# Fitting an antibody to an anti-sigma factor antagonist

A small serine sits at the start of a helix on our target, an anti-sigma factor antagonist. Beside it lies a patch of leucines and isoleucines, bordered by lysines. Our binder is an antibody Fv that spans this surface.

Target: MDIKVHVRESDDDAYVVELGGEIDVYTSPKVKDAITELIDQGHYNLVINLEKVRYIDSTGLGVLIGGLKRVREHGGTVNLVCTNPQIKKIFDITGLVKIFGIYDDETGAQKAFA

Starting antibody: VH: QVQLQQSGPGLVKPSGTLSLTCAVSGAEQSPDSNWSWVRQSPGRGLEWIGGIASLEITYYSPSLKSRVTMSVDQPKNQFSLHLTSVTAADTAVYYCARHSIGGQYWGQGTLVTVSS VL: DIQLTQSPSSLSVSVGDRVTITCRASQASSGYAAWYQQKPGKAPKLLLYAGSTLLSGVPSRFSGSGSGTDFTLTISSLQPEDFATYYCQHSQLDTFFGGGTKVEIK

Predicted complex (target, then binder):
Amino acid sequence: MDIKVHVRESDDDAYVVELGGEIDVYTSPKVKDAITELIDQGHYNLVINLEKVRYIDSTGLGVLIGGLKRVREHGGTVNLVCTNPQIKKIFDITGLVKIFGIYDDETGAQKAFA
Amino acid sequence: QVQLQQSGPGLVKPSGTLSLTCAVSGAEQSPDSNWSWVRQSPGRGLEWIGGIASLEITYYSPSLKSRVTMSVDQPKNQFSLHLTSVTAADTAVYYCARHSIGGQYWGQGTLVTVSS
Amino acid sequence: DIQLTQSPSSLSVSVGDRVTITCRASQASSGYAAWYQQKPGKAPKLLLYAGSTLLSGVPSRFSGSGSGTDFTLTISSLQPEDFATYYCQHSQLDTFFGGGTKVEIK
């Protein structure tokens, strides 16, 4: 299945990457490209909206971790929007809840920036 | 099967550095891999110390972060804890753990005593 | 600074009893509890996470529930291998465990 990627600006220099579908080895390059383009443009406060994501594997998690590493080098961060319990469980069991802010909506994710 | 084997000295002098290593076998590193250290003492219970995720993203307990470093030796599939300026309050059993989509695995524990 | 208060600190119970252990956070949050079992001389073992999700191989007599500030671990019918100390940890309040609940034979 393909992944849908929609990028938009939100309040105060934050950018939102809305994702829909499955994030795996085949679709991860498209997600990585979207994140990389924002970072290359100097945008370091990112919200990744996973509300419409139904599957993410190790490769997909790696793309998110790579984005986090790069924005932190510039003093930014990556916050996640996730309401799907099956996806939230993945961040719980991996312990990645400790490095990503995970929020129920974009308002919460945006307020967490500086 | 995944196994975590801890090593390091069990006795450290006050003001010295506690150094422990955790070697992982039965699993390759993956992008979602995340390693942590937890310690346990009779007076303090279980205490999370910190962790290190892929690409060496470290995250430390606020109360310990000024004294803690963690690192990964990728060729050896090992990760390490260093805790500086130790006192008797750092006497504990130290555990490493590995977290991934596949679950959570723990080392056997190492008693470290801080004593003259 | 969010505290996890676990109760009771110990239980004296018999095989077959229903056991309930509670964990209370000092502030409400959207996160869930994880529950660990520890036997003497062994590392803690994760039983369930995300409030109610059992790990593979954990017996169905274990269950978790709760949200906000109050979280519960239940053992529906205690078995001999369940005598242990149990700890809660909050998924997003990451530096603190509950103080533990020792489940002992009566």

Every structure and outcome here is a computed prediction, plausible but unmeasured. Numbering is sequential along each chain. Each variant is built on the incumbent, the best design so far, and compared with it.

## The heavy-chain loops and their light-chain neighbours

Problem: What happens with heavy-chain L55V and light-chain Y49F/D94V?

Solution: The modelled interface deteriorates sharply. Heavy-chain L55, in CDR-H2, packs against target I65 and K69 and hydrogen-bonds to K69 through its backbone. The shorter valine does neither, perhaps for lack of reach. Light-chain F49 keeps the tyrosine's contacts, and position 94 has no steady contact either way.

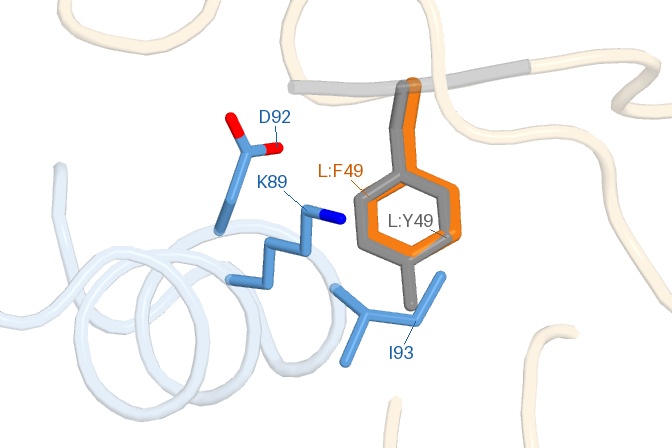
Light-chain Y49F beside target K89, D92 and I93, with the old side chain gray, the new one orange and target residues blue. In every panel, a dashed line is a polar contact in that particular model; the text counts only contacts that most of the models share.

Problem: How does heavy-chain P31S/S100D fare?

Solution: The antibody shifts pose, and the modelled interface is much poorer. In CDR-H1, P31 rests on target S58, while serine finds no steady partner. In CDR-H3, position 100 goes from grazing target I93 and T94 to grazing V25. Losing proline's rigidity or adding a charge could be responsible.

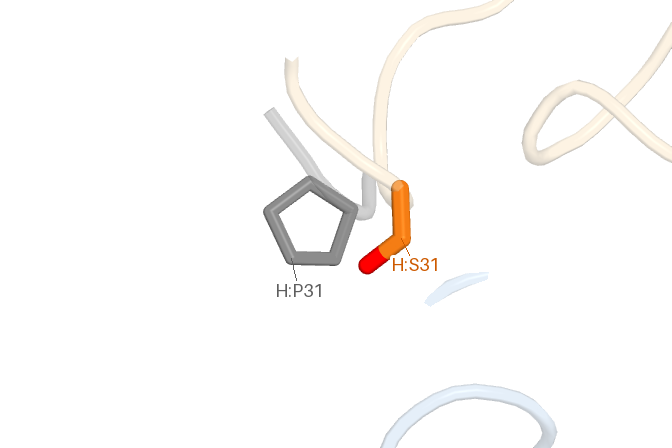
Heavy-chain P31S, with the old binder laid onto the new pose and no target residue close enough to draw.

Problem: What about heavy-chain P31H/D32A?

Solution: Again the modelled interface deteriorates badly. Histidine lies against target G62 instead of S58. Alanine still touches target S58 and L61, but both of the aspartate's hydrogen bonds to S58 disappear, plausibly a costly loss. Heavy-chain L55 also loses its contacts.

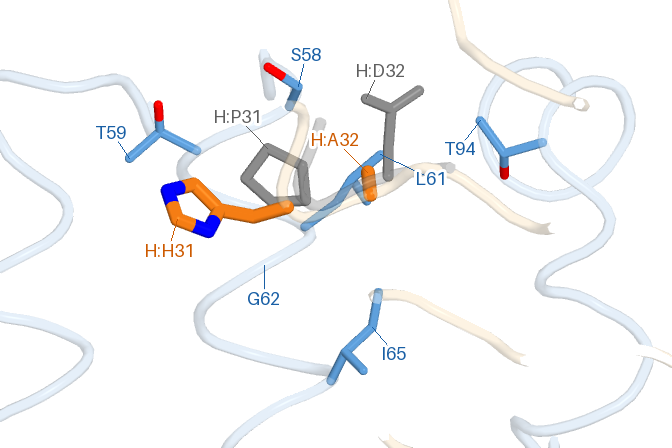
Heavy-chain P31H/D32A near target S58, L61 and G62.

Problem: What does heavy-chain A53V/Y59W do?

Solution: It sets the modelled interface far back. Valine packs against target I65 and I99, where alanine only brushed L96 and I99, and tryptophan keeps the tyrosine's contacts with target K98 and I99. However, heavy-chain D32 and N34 each lose a hydrogen bond, suggesting that the combined bulk displaces CDR-H1.

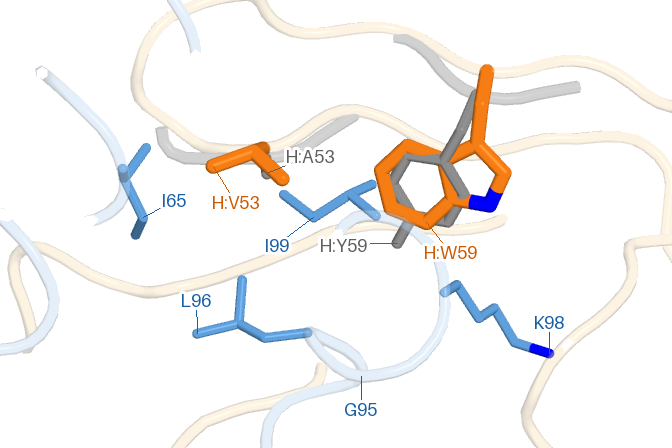
Heavy-chain A53V/Y59W near target I65, K98 and I99.

Problem: Does heavy-chain I101L with light-chain S91T make a difference?

Solution: The modelled interface holds about level. Leucine keeps target S58, L61 and I90 while trading D57 for T94, so this greasy spot seems to accept either isomer. Light-chain position 91 remains at the fringe. The incumbent stays.

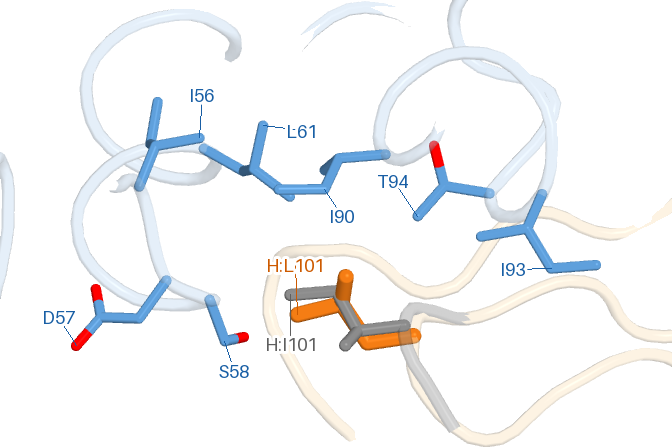
Heavy-chain I101L among target D57, S58, L61, I90 and T94.

Problem: Where does heavy-chain L55G/G103D lead?

Solution: To a steep deterioration of the modelled interface. Glycine has no side chain to lay against target I65 and K69, and the backbone hydrogen bond goes too. D103 finds no steady partner, and CDR-H1 loses hydrogen bonds to target S58 and G95.

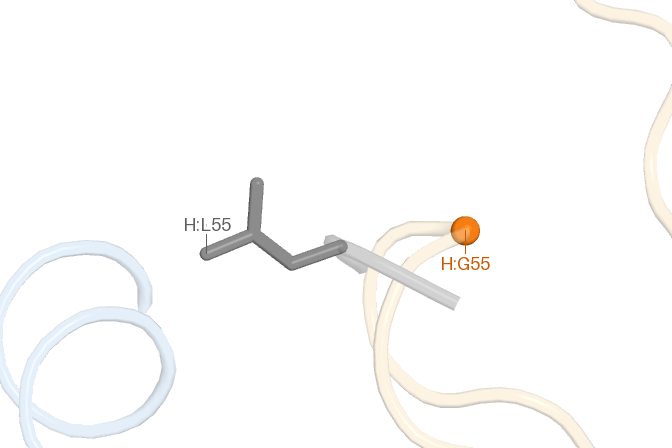
Heavy-chain L55G, with the old binder laid onto the new pose and no target residue near enough to show.

Problem: What comes of heavy-chain S30K/S54R with light-chain A50L?

Solution: The modelled interface suffers heavily. Heavy-chain R54 adds a hydrogen bond to the backbone of target S58, but heavy-chain D32 loses one to that serine, and K30 makes no steady contact. Light-chain L50 reaches target K88 but gives up alanine's backbone bond to D92. The larger side chains may rearrange more than they add.

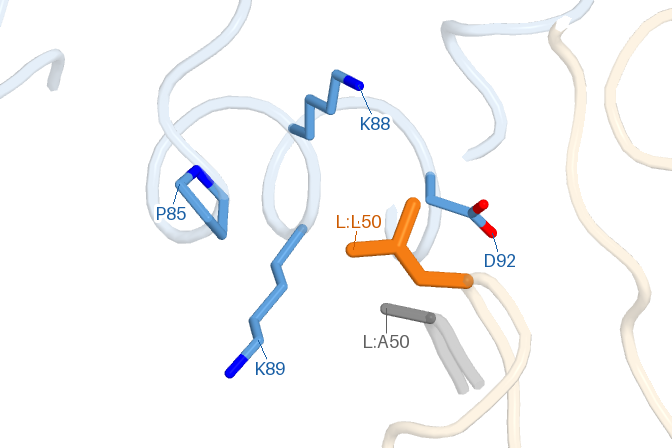
Light-chain A50L beside target K88, K89 and D92.

## Around target T94 and the neighbouring helix

Problem: How does heavy-chain N34F/H99N compare?

Solution: The modelled interface improves, and this variant becomes the incumbent. In CDR-H1, N34's hydrogen bonds to the backbone of target T94 and G95 give way to a ring lying against G95 and K98. Glycine's exposed backbone and lysine's long hydrocarbon stem can both suit an aromatic face. In CDR-H3, N99 keeps the contact with target T94 and adds a hydrogen bond to the backbone of I93. Either substitution, or both, may supply the gain.

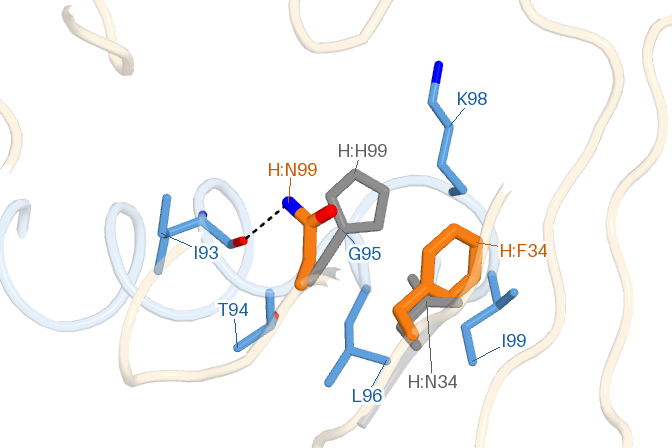
Heavy-chain N34F/H99N against target I93, T94, G95 and K98.

Problem: On this background, what does heavy-chain I101L with light-chain T95V do?

Solution: The modelled interface is essentially unchanged. Leucine adds target I90 and T94 to its contacts without evident benefit, and light-chain position 95 has no steady contact before or after. Neither substitution is kept.

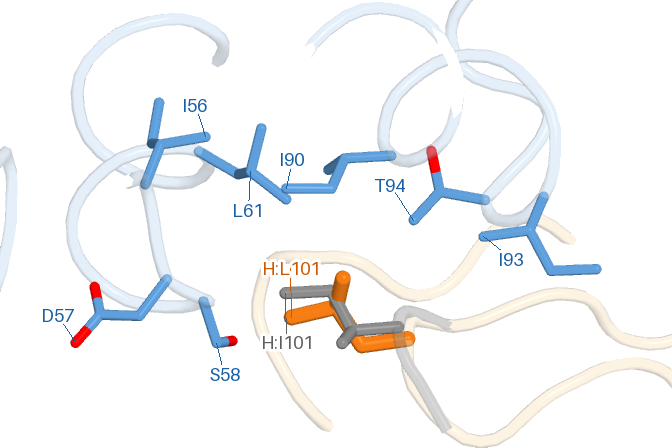
Heavy-chain I101L near target L61, I90 and T94.

Problem: And heavy-chain P31T/A53G with light-chain L55H?

Solution: The modelled interface deteriorates greatly. Heavy-chain T31 leaves target S58 and merely brushes I65, while heavy-chain D32 loses its hydrogen bond to S58. Heavy-chain G53 and light-chain H55 only skim the target. CDR-H2 gains contacts, apparently too little to compensate.

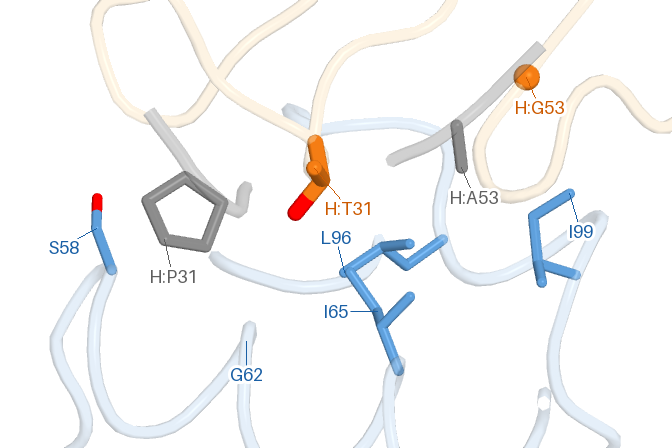
Heavy-chain P31T/A53G near target S58, I65 and I99.

Problem: What follows from heavy-chain S30T/Y59Q/I101L?

Solution: The modelled interface improves, and all three substitutions enter the incumbent. T30, like serine, only grazes target S58. Q59 replaces tyrosine's packing on target K98 with light touches on R72, K98 and I99, and L101 trades target D57 for I90 and T94. New backbone hydrogen bonds join heavy-chain T58 to target R72 and light-chain S30 to target K88. A subtle reseating may explain the gain, but no single substitution can be credited.

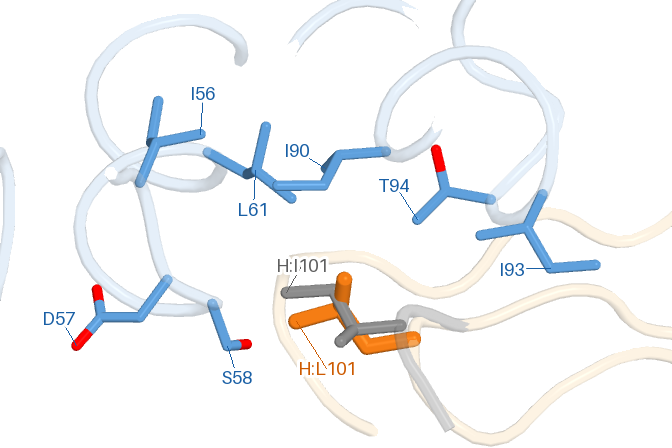
Heavy-chain I101L surrounded by target S58, L61, I90 and T94.

Problem: What is the effect of heavy-chain T30L/D32Y?

Solution: A large deterioration of the modelled interface. Tyrosine spreads across target S58, G62 and I65 but forfeits the aspartate's hydrogen bond to S58, suggesting that extra surface is a poor replacement. L30 has no steady contact, and heavy-chain L101 slips off target I90.

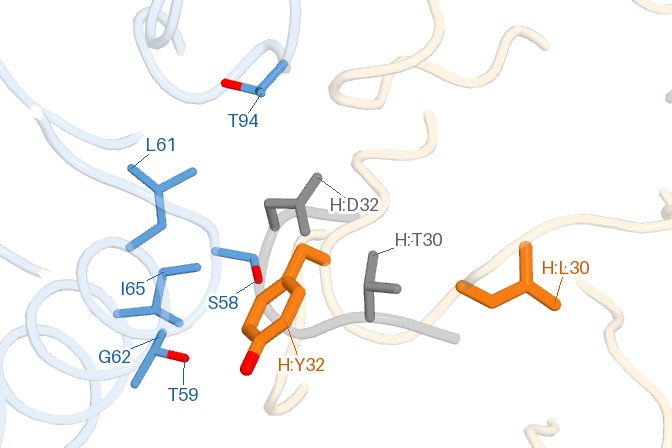
Heavy-chain T30L/D32Y near target S58, G62 and I65.

## The two flanks of the site

Problem: How does heavy-chain A53T/E56D/I57V turn out?

Solution: The modelled interface barely moves, so the incumbent remains. T53 packs against target I65 and I99, while the shorter V57 lets go of I99 but keeps I65, L68 and K69. Neither acid at position 56 makes steady contact.

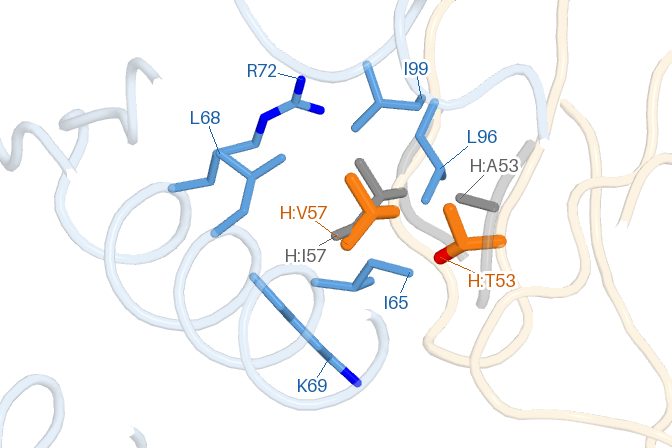
Heavy-chain A53T/I57V beside target I65, L68, K69 and I99.

Problem: What about heavy-chain I57V with light-chain T95V?

Solution: The modelled interface is again comparable, and nothing is carried forward. Heavy-chain V57 loses target I99, this time without T53 to cover it, so that contact looks dispensable. Light-chain V95 drops a faint touch on target K98.

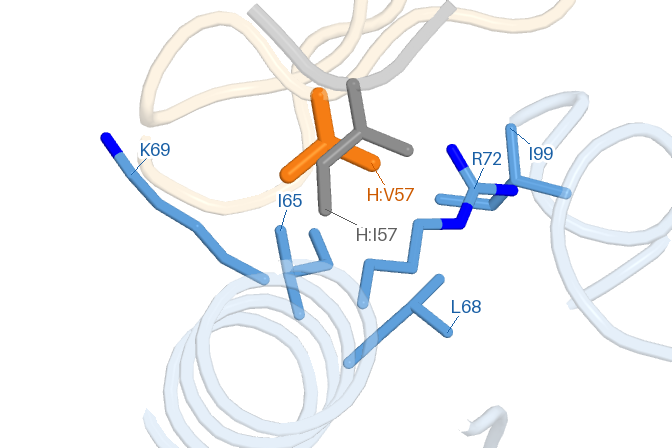
Heavy-chain I57V near target I65, L68, K69 and I99.

Problem: What does heavy-chain T30V with light-chain S91E bring?

Solution: The modelled interface deteriorates severely. Light-chain E91 puts a negative charge near target D92, which serine only brushed, and repulsion is a likely contributor. The light chain also loses its backbone bond to target K88. Heavy-chain V30 no longer grazes target S58.

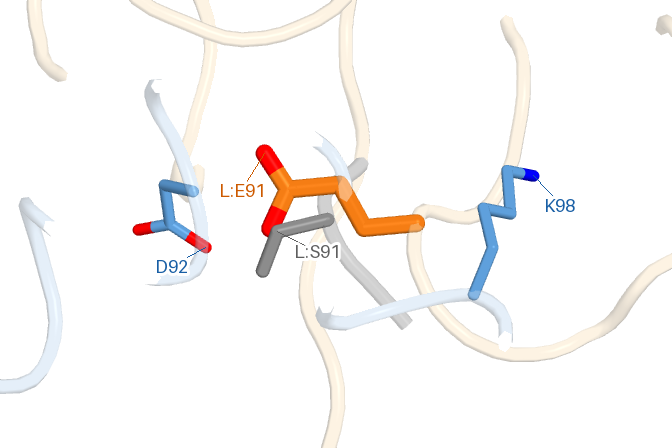
Light-chain S91E near target D92 and K98.

Problem: How does heavy-chain A53Q/S100R with light-chain Y32W perform?

Solution: The modelled interface ends up far poorer. Light-chain W32 extends tyrosine's contact with target K88 to P85 and K89. Heavy-chain Q53 packs against target I65 and I99, and R100 only skims I93 and T94, as serine did. Meanwhile, heavy-chain P31, L55 and I57 lose contacts with target S58, K69 and I65, respectively. Crowding is possible, but the contacts identify no single cause.

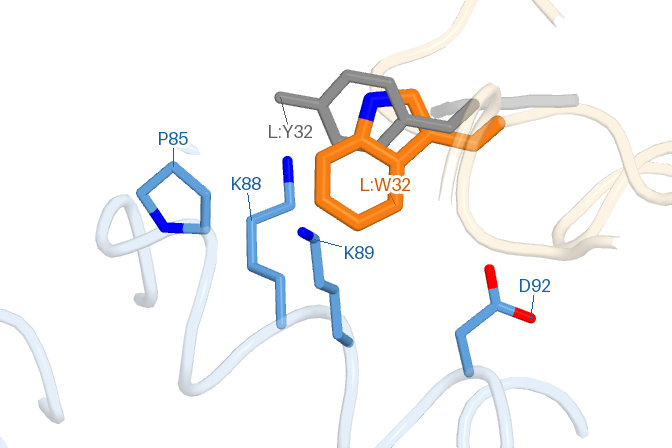
Light-chain Y32W beside target P85, K88 and K89.

## What this target wants

The best design carries heavy-chain S30T/N34F/Y59Q/H99N/I101L and the original light chain. Its modelled interface improves on the start and is predicted with confidence.

Final antibody: VH: QVQLQQSGPGLVKPSGTLSLTCAVSGAEQTPDSFWSWVRQSPGRGLEWIGGIASLEITQYSPSLKSRVTMSVDQPKNQFSLHLTSVTAADTAVYYCARNSLGGQYWGQGTLVTVSS VL: DIQLTQSPSSLSVSVGDRVTITCRASQASSGYAAWYQQKPGKAPKLLLYAGSTLLSGVPSRFSGSGSGTDFTLTISSLQPEDFATYYCQHSQLDTFFGGGTKVEIK

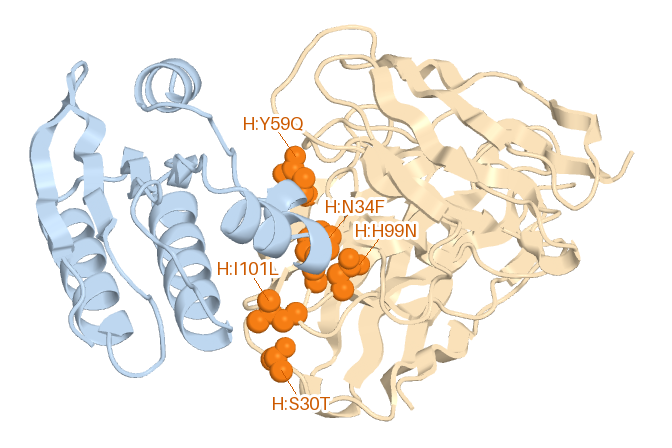
The final complex, with the target pale blue, the binder pale orange and side chains that differ from the start as orange spheres.

On the heavy chain, the predictions favor rigid P31 and hydrogen-bonding D32 at target S58, and aromatic F34 over target G95 and K98, paired with polar N99 at the backbone of target I93. They favor aliphatic side chains for the greasy surfaces: L55 and either isoleucine or valine at 57 along target I65 to K69, and leucine or isoleucine at 101 against target L61 and I90. Polar T30 and Q59 belong to the best combination, though their separate value is unknown.

On the light chain, the favored design holds target K88 and K89 with aromatic Y32 and Y49, small A50, and hydrogen bonds from T53 and the S30 backbone.

Since substitutions come in groups, the cautions are inferences. The predictions argue against replacing heavy-chain P31 or D32, shortening heavy-chain L55, placing an acid beside target D92, or adding bulk that gains local contacts while disturbing those at target S58 and K69.